Designing a minibinder for an SsgA family regulator

A binder meeting exposed strands and loops must make up for the water it displaces, giving buried polar groups new partners and fitting nonpolar surfaces closely together. Here that problem is posed by the SsgA family sporulation/cell division regulator of Nocardioides guangzhouensis, and the binder is a 68-residue miniprotein. All structures and outcomes below come from computation, and none reflects a measured affinity.

Target sequence: MSANRSVGSGWRHCTSARSAFGVCRDARSEGNHAPMNEDTSDATVAHALPMHAFVADSGMAPITVELQYDPADPYAVAAVFHGDDDPVRWLLGRDLLHDGTRVAVGHGDVHVWPSVGPGGSWVVVVELISPDGRVMVQAERDDVDAFLEASARLVPYGAESAYCDVDTLIADLLTSSPGDPTTRRGR

Starting binder: MYVLTYDFEDKILRVWREEDYEESPRDYIMAFASSEEEVNRIARKILDEPGGRVVLVGGLKLERVVPN

Folding the sequences together gives this model.
């Protein structure tokens, strides 16, 4: 499935993006999720980025999106959308986001590609697709690059398996139906 | 208004009048422009490589849309 990027097809109801996502809302775990995983205090990265969501009739609305990276889930980036309502959280593949800064990439529910914003600067567009609709947001490419560079200082690209919790990986795979195409993680 | 789309596989930039734009699996929206000058500026930014090609869709005529 190649996502169409027409001006009108994905834009009509971008303001309802939170209802369009199948999301994990527990981005902020304080607790002891695993009794055996006691005192693992790893550095993480969190950058709150000013973005713009595409809305009906070629409009754009400002939205703050916090990108988060935790080496305990080294293949993923969390994107937390702070709209008018409760925050909405998506997991994106870190490689997908990284590659999408330079070329169009995407699978299933997530597509990422470079674009040129109204001020003439490079931006990164992220398209998120759910049964409830489509959302597109854009961010300055420099901001996305800075976040990804910070994440790579924690876990270099290609070194993720040394940091990964195997049980977390298996749980992520099992929440995607075996043999079904739907996934929330992108690459 | 103009829409600029790019096919990353074939490295083709397409320029459309906004009302003529049609979705395609391989064409990604790269920019919106309100003038021919803006189209040229953006096209040069996108096609900063020798092999880039520009297609003006639907008989659209623009002066000096030049890659590089």
């Amino acid at each position: 499935m190649s996502a169409n990027r027409s001006v009108g097809s994905g834009w009509r109801h971008c303001t309802s993006a939170r209802s369009a996502f199948g999301v994990c809302r527990d981005a902020r775990s304080e607790g002891n999720h695993a009794p055996m995983n006691e005192d693992t205090s790893d550095a993480t990265v969190a950058h709150a980025l000013p973005m713009h969501a595409f809305v009906a009739d070629s409009g754009m609305a400002p939205i703050t999106v916090e990108l988060q990276y935790d080496p305990a889930d080294p293949y993923a980036v969390a994107a937390v959308f702070h709209g008018d309502d409760d925050p909405v959280r998506w997991l994106l593949g870190r490689d997908l986001l990284h590659d999408g800064t330079r070329v169009a990439v995407g699978h299933g529910d997530v597509h990422v590609w470079p674009s040129v914003g109204p001020g003439g600067s490079w931006v990164v567009v992220v398209e998120l697709i759910s049964p409830d609709g489509r959302v597109m947001v854009q961010a300055e490419r420099d901001d996305v690059d800075a976040f990804l560079e910070a994440s790579a200082r924690l876990v270099p690209y290609g070194a993720e398996s040394a940091y990964c919790d195997v049980d977390t990986l298996i749980a992520d795979l099992l929440t995607s139906s075996p043999g079904d195409p739907t996934t929330r993680r992108g690459r | 208004m103009y829409v600029l789309t790019y096919d990353f596989e074939d490295k083709i930039l397409r320029v459309w009048r906004e009302e003529d734009y049609e979705e395609s699996p391989r064409d990604y929206i790269m920019a919106f422009a309100s003038s021919e000058e803006e189209v040229n500026r953006i096209a040069r930014k996108i096609l900063d490589e020798p092999g880039g090609r520009v297609v003006l869709v639907g008989g659209l005529k623009l002066e000096r849309v030049v890659p590089n």

In the starting model, the binder's third strand runs along the target strand spanning Trp113 to Val116, with the binder's first helix and loops also touching the site. Every mutation is in the binder. Each mutant is made from, and compared with, the current lead, which at first is the starting binder.

1. What does F8D/E18P do at two loop positions? It is predicted to be severely damaging. Binder Phe8 had rested against target Val103, Ala104 and Pro114, and binder Glu18 had hydrogen-bonded to target Ser58, but the mutant has no reliable bound model. Aspartate offers a small, charged group to a nonpolar patch, while proline cannot reproduce the side-chain hydrogen bond and restricts the loop. Either could be responsible, and neither is kept.

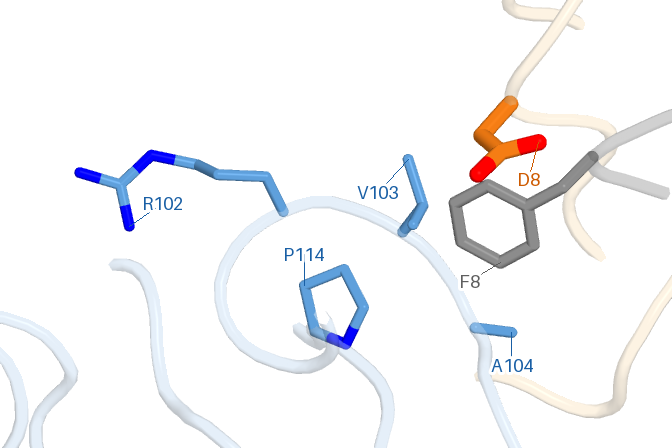
F8D is shown with target Arg102, Val103, Ala104 and Pro114, with the old side chain gray, the new one orange and target residues blue. Here and below, any dashes link polar atoms that lie close in one sampled model; the description keeps to bonds found in a majority of the models.

2. How does the loop pair S24L/P25E fare? It brings a predicted gain and becomes the current lead. Neither position touches the target consistently before or after, so direct contacts do not explain the result. Replacing proline frees the backbone and might let the loop settle differently, but the two mutations arrive together and cannot be credited separately.

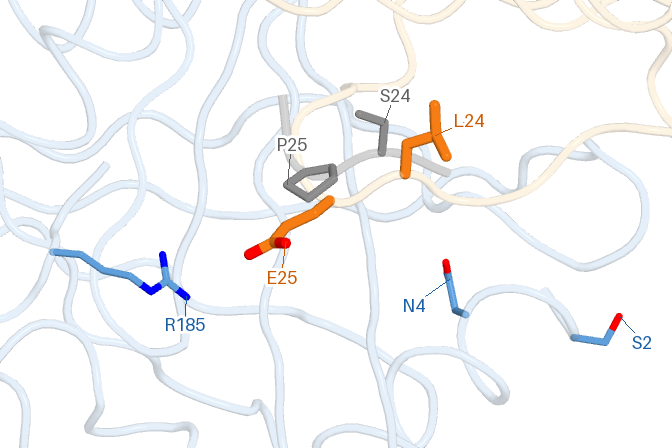
S24L and P25E appear with target Ser2, Asn4 and Arg185.

3. What follows from F32K, in the third strand? The predicted effect is strongly negative, and the mutation is dropped. Binder Phe32 only grazes target Phe54 and Ser58, yet with lysine there the complex can no longer be modelled with confidence. So light a contact hardly accounts for the loss. The ring may support the binder's own structure or shield the edge of the interface, jobs that a flexible, charged chain would do poorly.

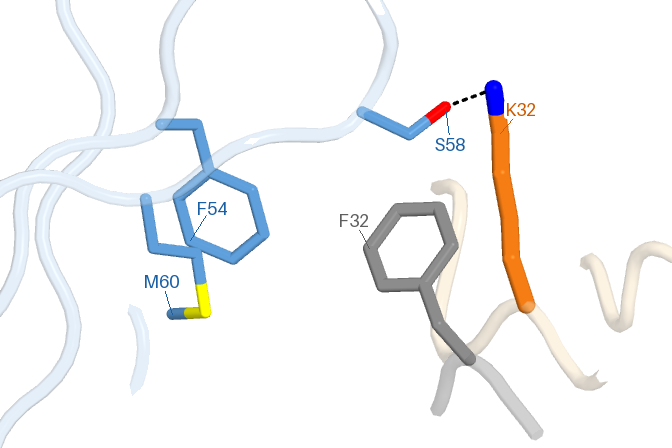
F32K is shown beside target Phe54, Ser58 and Met60.

4. How does M30T/F32S, also in the third strand, compare? It is a far poorer predicted binder and is discarded. Binder Met30 had lain against target Pro114 and Ser115, with hydrogen bonds involving its backbone to Ser115 and Val116, while binder Phe32 brushed target Phe54 and Ser58. No dependable bound arrangement emerges for the mutant. Both replacements are smaller and more polar, which probably strips nonpolar surface from the strand. Since F32K fares badly alone, losing the ring could be enough, and the cost of Thr30 remains unknown.

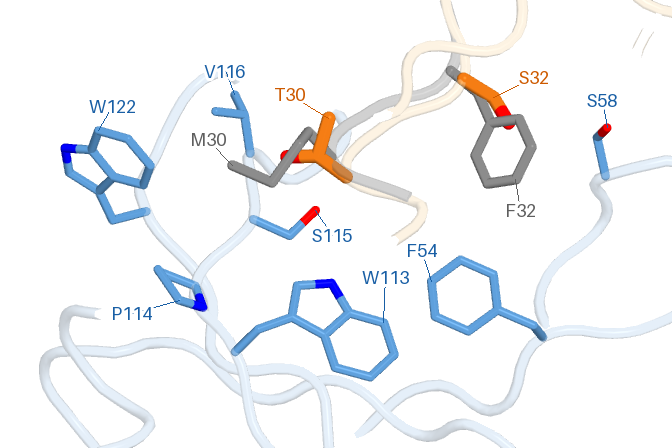
M30T and F32S, with the mutant laid onto the earlier design's pose, are shown with target Phe54, Ser58, Trp113, Pro114, Ser115, Val116 and Trp122.

5. What is the effect of P50Y, in the first helix? It is predicted to be advantageous, and Tyr50 joins the current lead. The proline made no lasting contact, whereas the tyrosine nestles against target Arg102, Pro114 and Trp122 and hydrogen-bonds to the backbone of Arg102. The binder shifts, bringing its Glu49 onto target Trp122 and drawing its Met30 side chain off target Ser115. Tyrosine plausibly suits this spot because it combines a broad ring for packing with a hydroxyl that can pair with exposed backbone.

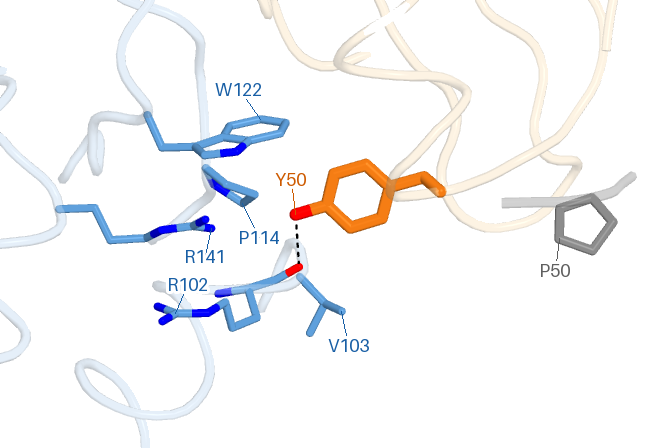
P50Y, with the old binder laid onto the new pose, is shown with target Arg102, Val103, Pro114, Trp122 and Arg141.

6. What happens with Y28P, in the third strand? The result is a large predicted loss, so Tyr28 stays. Proline still touches target Ala104 and Trp113, losing only the tyrosine's contact with Ala3. Elsewhere, binder Ile29 loses its backbone hydrogen bond to target Ser115, binder Glu18 its bond to target Ser58, and binder Tyr50 its contact with target Pro114. New contacts, including a salt bridge from binder Glu49 to target Arg141, do not compensate. Proline has no amide hydrogen and fits strands poorly, so it probably distorts the pairing with the target.

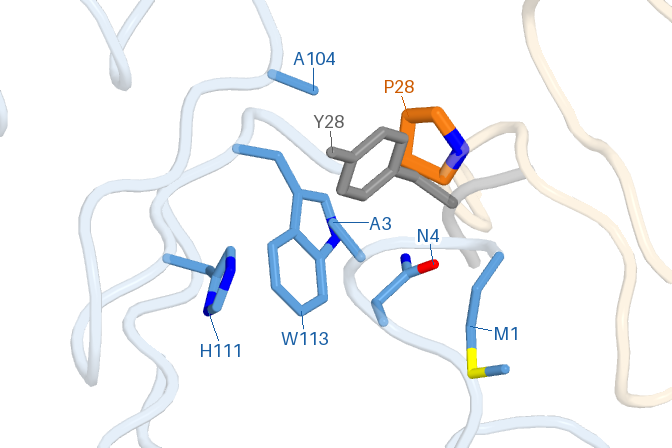
Y28P is drawn with target Ala3, Asn4, Ala104, His111 and Trp113.

7. Does P67Q, in the loop at the binder's C-terminus, change anything? It is predicted to be tolerated, with no clear benefit, and is not adopted. Although the binder's placement shifts, neither proline nor glutamine makes a stable contact with the target. This position seems to have little bearing on the interface.

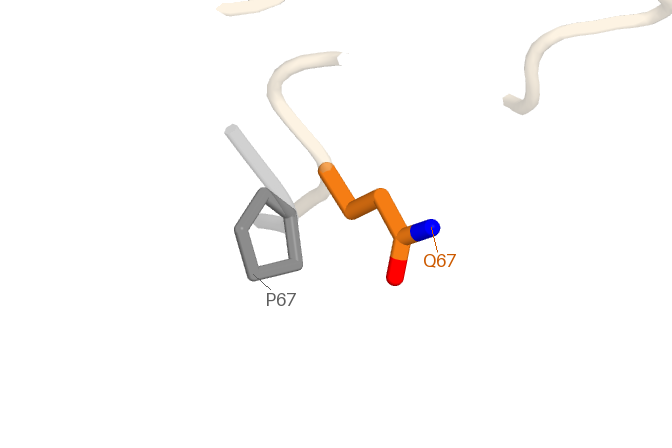
P67Q is shown with no target residue close enough to be drawn.

8. What does Y28R do in the third strand? The predicted effect is neutral, and the current lead stands. Arginine gives up the tyrosine's contacts with target Ala3 and Ala104 but stays against Trp113, while binder Met30 regains target Ser115. Arginine's long chain and flat, positively charged tip are well suited to lying on a tryptophan ring. An aromatic residue thus appears unnecessary here, which supports a backbone explanation for the proline result.

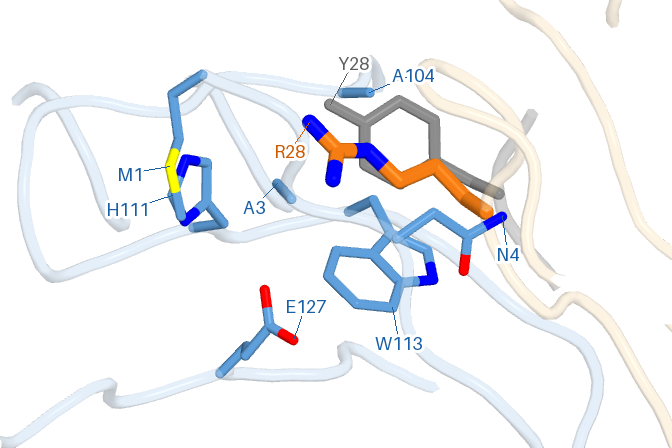
Y28R appears with target Ala3, Ala104, His111, Trp113 and Glu127.

9. How does E49L, in the first helix, turn out? It makes a poorer predicted binder and is set aside. Leucine lies against target Trp122 just as glutamate did, although the binder moves. The contacts offer no clear cause. Glutamate may fit a partly exposed position better, touching the ring with its methylene groups while its charge stays in water. A more hydrophobic side chain is not automatically an improvement beside an aromatic residue.

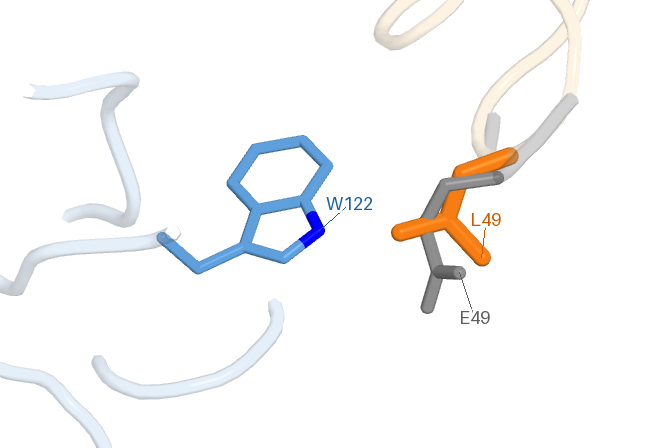
E49L is shown next to target Trp122.

10. What comes of V3L, in the first strand? Predicted binding is essentially unchanged, and Val3 is retained. The valine had no regular partner on the target, while the longer leucine reaches target Trp11. Meanwhile, binder Glu18 loses its hydrogen bond to target Ser58. The two changes may offset each other, or both may simply matter little.

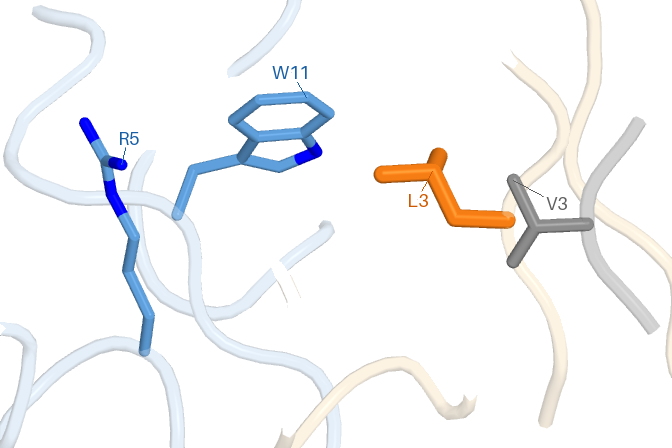
V3L is drawn with target Arg5 and Trp11.

11. How does I29W, in the third strand, compare with the current lead? It yields neither a predicted gain nor a loss and is not carried forward. Isoleucine touched target Asn4, whereas tryptophan meets target Phe54, Met60, Ser115 and Val125. The binder shifts and its Met30 picks up target Ser115, but the backbone hydrogen bonds from position 29 to target Trp113 and Ser115 persist. That suggests the backbone is this position's main contribution, with room for a large side chain but no evident reward for it.

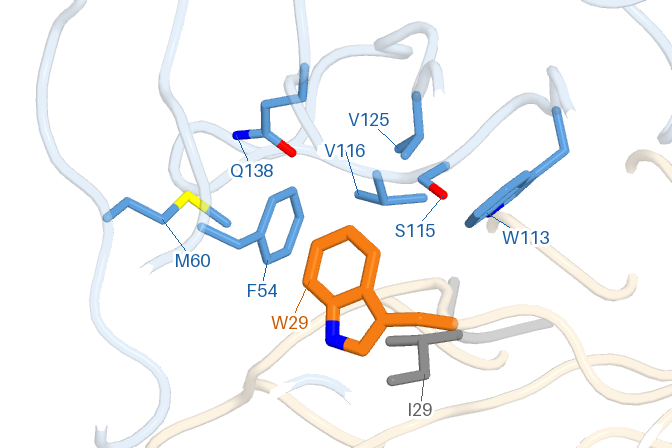
I29W is shown among target Phe54, Met60, Trp113, Ser115 and Val125.

12. What is the outcome of E18R/Y28E, in a loop and the third strand? The pair is predicted to be highly damaging and is rejected. Binder Arg18 only skims target Asp57 and Ser58, where glutamate had hydrogen-bonded to Ser58. In the shifted complex, binder Glu28 keeps target Trp113, loses Ala3 and Ala104, and forms salt bridges with target Arg5 and Arg12. Exposed salt bridges often add little, and a carboxylate is a poor partner for the electron-rich face of tryptophan. That is a possible cause, but the effect of Arg18 cannot be separated from it.

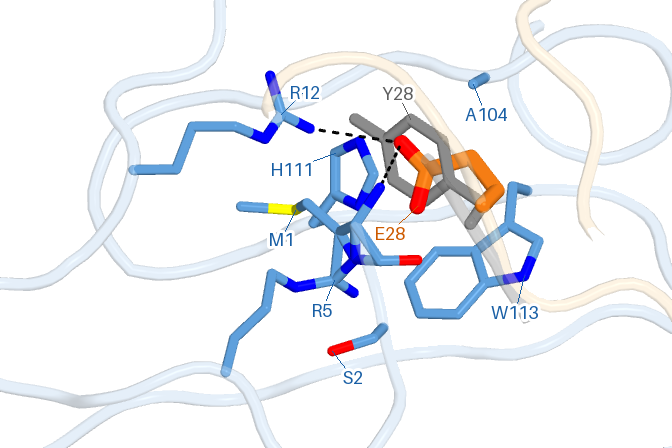
Y28E is shown with target Arg5, Arg12, Ala104, His111 and Trp113.

13. What does Y28D/I42K do in the third strand and first helix? It produces a steep predicted loss, and neither mutation is kept. The binder moves, and of the tyrosine's partners its Asp28 retains only target Trp113. Binder Lys42 touches target Val116, as isoleucine did, and adds a hydrogen bond to the backbone of target Gly117. A short acid beside tryptophan and a charged residue against valine are both plausible liabilities. Both mutants with an acid at position 28 fare badly, but each carries another mutation, so the pattern is only suggestive.

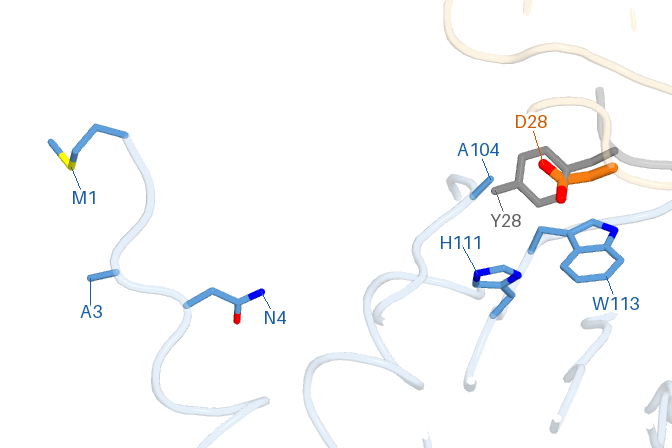
Y28D appears with target Ala3, Asn4, Ala104, His111 and Trp113.

14. How does F8L, a loop mutation, fare? The predicted effect is sharply negative, so Phe8 remains. In the current lead its ring covers target Ala104 and Pro114, and with leucine no trustworthy complex is obtained. Because leucine is also nonpolar, the position seems to need the size or flat shape of the ring, whether for the target or for the binder's own packing. Losing that ring could also have been enough to account for the F8D/E18P result.

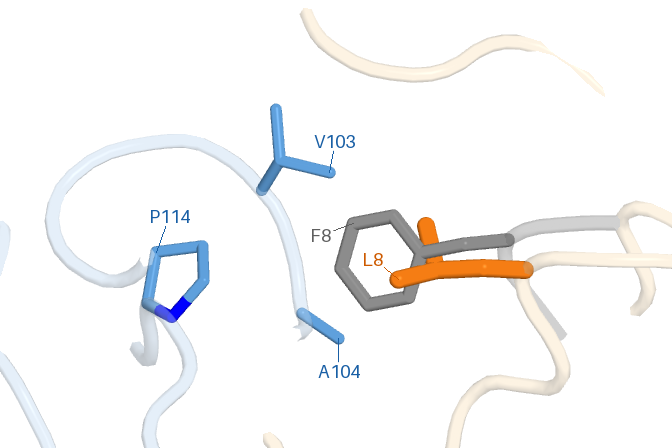
F8L is shown with target Val103, Ala104 and Pro114.

15. What follows from E38D/K45D, both in the first helix? This mutant is a much poorer predicted binder and goes no further. Position 38 has no sustained target contact with either acid. Binder Lys45 had stretched across target Val116 and Trp122 and hydrogen-bonded to the backbone of target Gly120, while in the shifted mutant Asp45 scarcely reaches Trp122. Aspartate lacks both lysine's length and its hydrogen-bond donor, making K45D the likelier cause. However, aspartate also tends to weaken helices, so E38D may contribute.

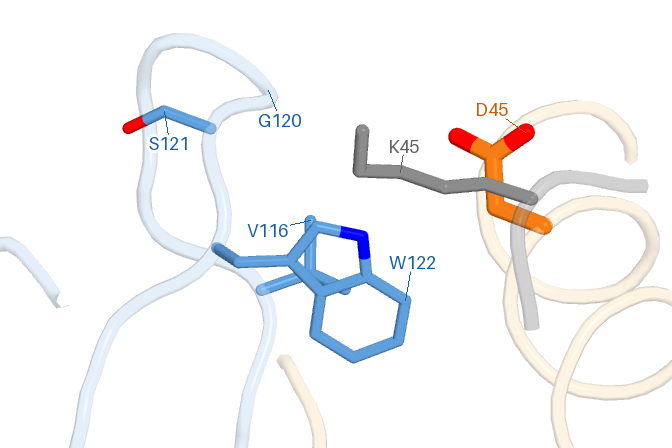
K45D is drawn with target Val116, Gly120, Ser121 and Trp122.

16. What is the effect of the loop mutation E25L? It is predicted to be tolerated, but offers no advantage, and Glu25 stays. In the current lead, binder Glu25 makes backbone hydrogen bonds with target Ser2. Leucine has no persistent contact, the binder shifts, and its Met30 again touches target Ser115. The link to Ser2 looks dispensable, which hints that the gain from S24L/P25E came from Leu24 or from removing proline, more than from glutamate itself.

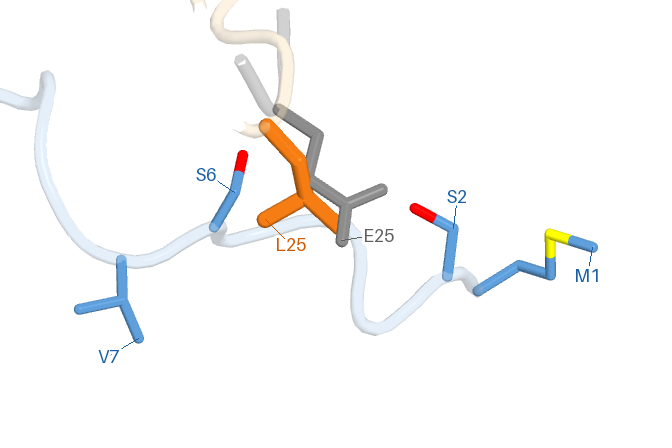
E25L is shown near target Met1, Ser2, Ser6 and Val7.

17. How does A31G, in the third strand, turn out? The predicted effect is positive, and the mutation is carried forward. Glycine, like alanine, makes only glancing contact with target Ser115 and Val116. The new contacts lie elsewhere: binder Glu23 forms a salt bridge with target Arg5, binder Met30 meets target Ser115, and binder Lys45 meets target Ser121. Removing the methyl group may let the strand relax against the target, although the contacts at position 31 do not themselves explain the gain.

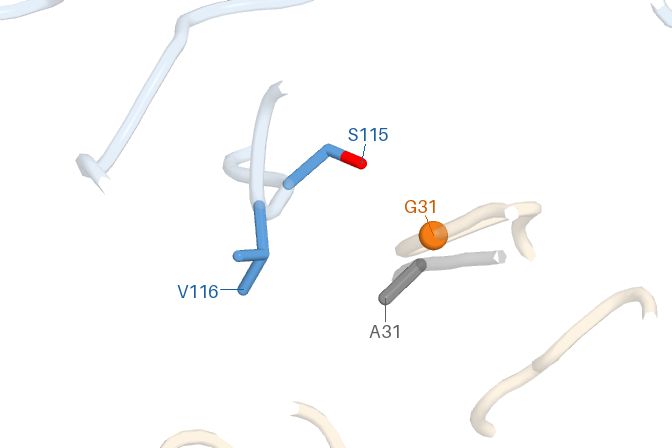
A31G appears beside target Ser115 and Val116.

The best design overall carries S24L/P25E/A31G/P50Y. It is a far better predicted binder than the starting design, and its interface is modelled with confidence.

Final binder: MYVLTYDFEDKILRVWREEDYEELERDYIMGFASSEEEVNRIARKILDEYGGRVVLVGGLKLERVVPN

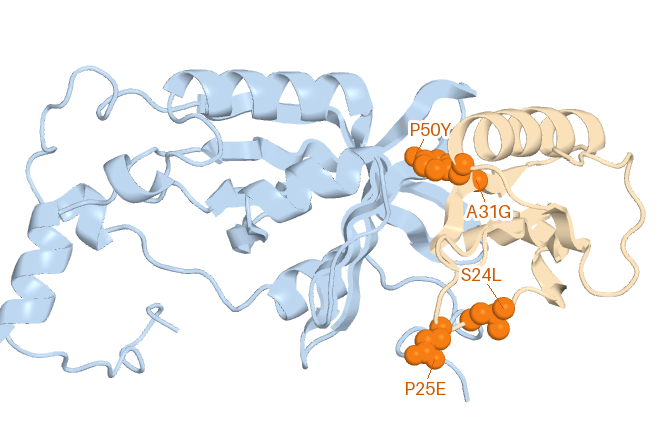
The whole final complex is shown with the target pale blue, the binder pale orange and the side chains that differ from the start as orange spheres.

The predictions favor an undistorted binder strand whose backbone at positions 29 and 30 bonds to target Trp113, Ser115 and Val116. Within that strand, they favor tyrosine or arginine at 28 against target Trp113, glycine over alanine at 31, and phenylalanine at 32 by target Phe54. Position 29 accepts isoleucine or tryptophan, and Met30 supplies nonpolar contact with target Pro114, though it is never varied alone.

Around the strand, the models favor aromatic rings at binder position 8, over target Ala104 and Pro114, and at position 50, where tyrosine meets target Arg102, Pro114 and Trp122. The binder's helix places Ile42 and Ile46 on target Val116, a long Lys45 reaching the backbone of target Gly120, and Glu49, preferred to leucine, on target Trp122. At the periphery, binder Glu18 bonds to target Ser58, and binder Glu23 pairs with target Arg5 and Arg134.

The predictions argue against proline at binder position 28 and against giving up the rings at 8 and 32. Less certainly, since the evidence comes from double mutants, they disfavor acids at 28 and 45 and lysine at 42. Extra bulk at 3 or 29 brings new contacts without a predicted gain, so keeping the strand pairing and the aromatic side chains around it appears to matter more than enlarging the interface.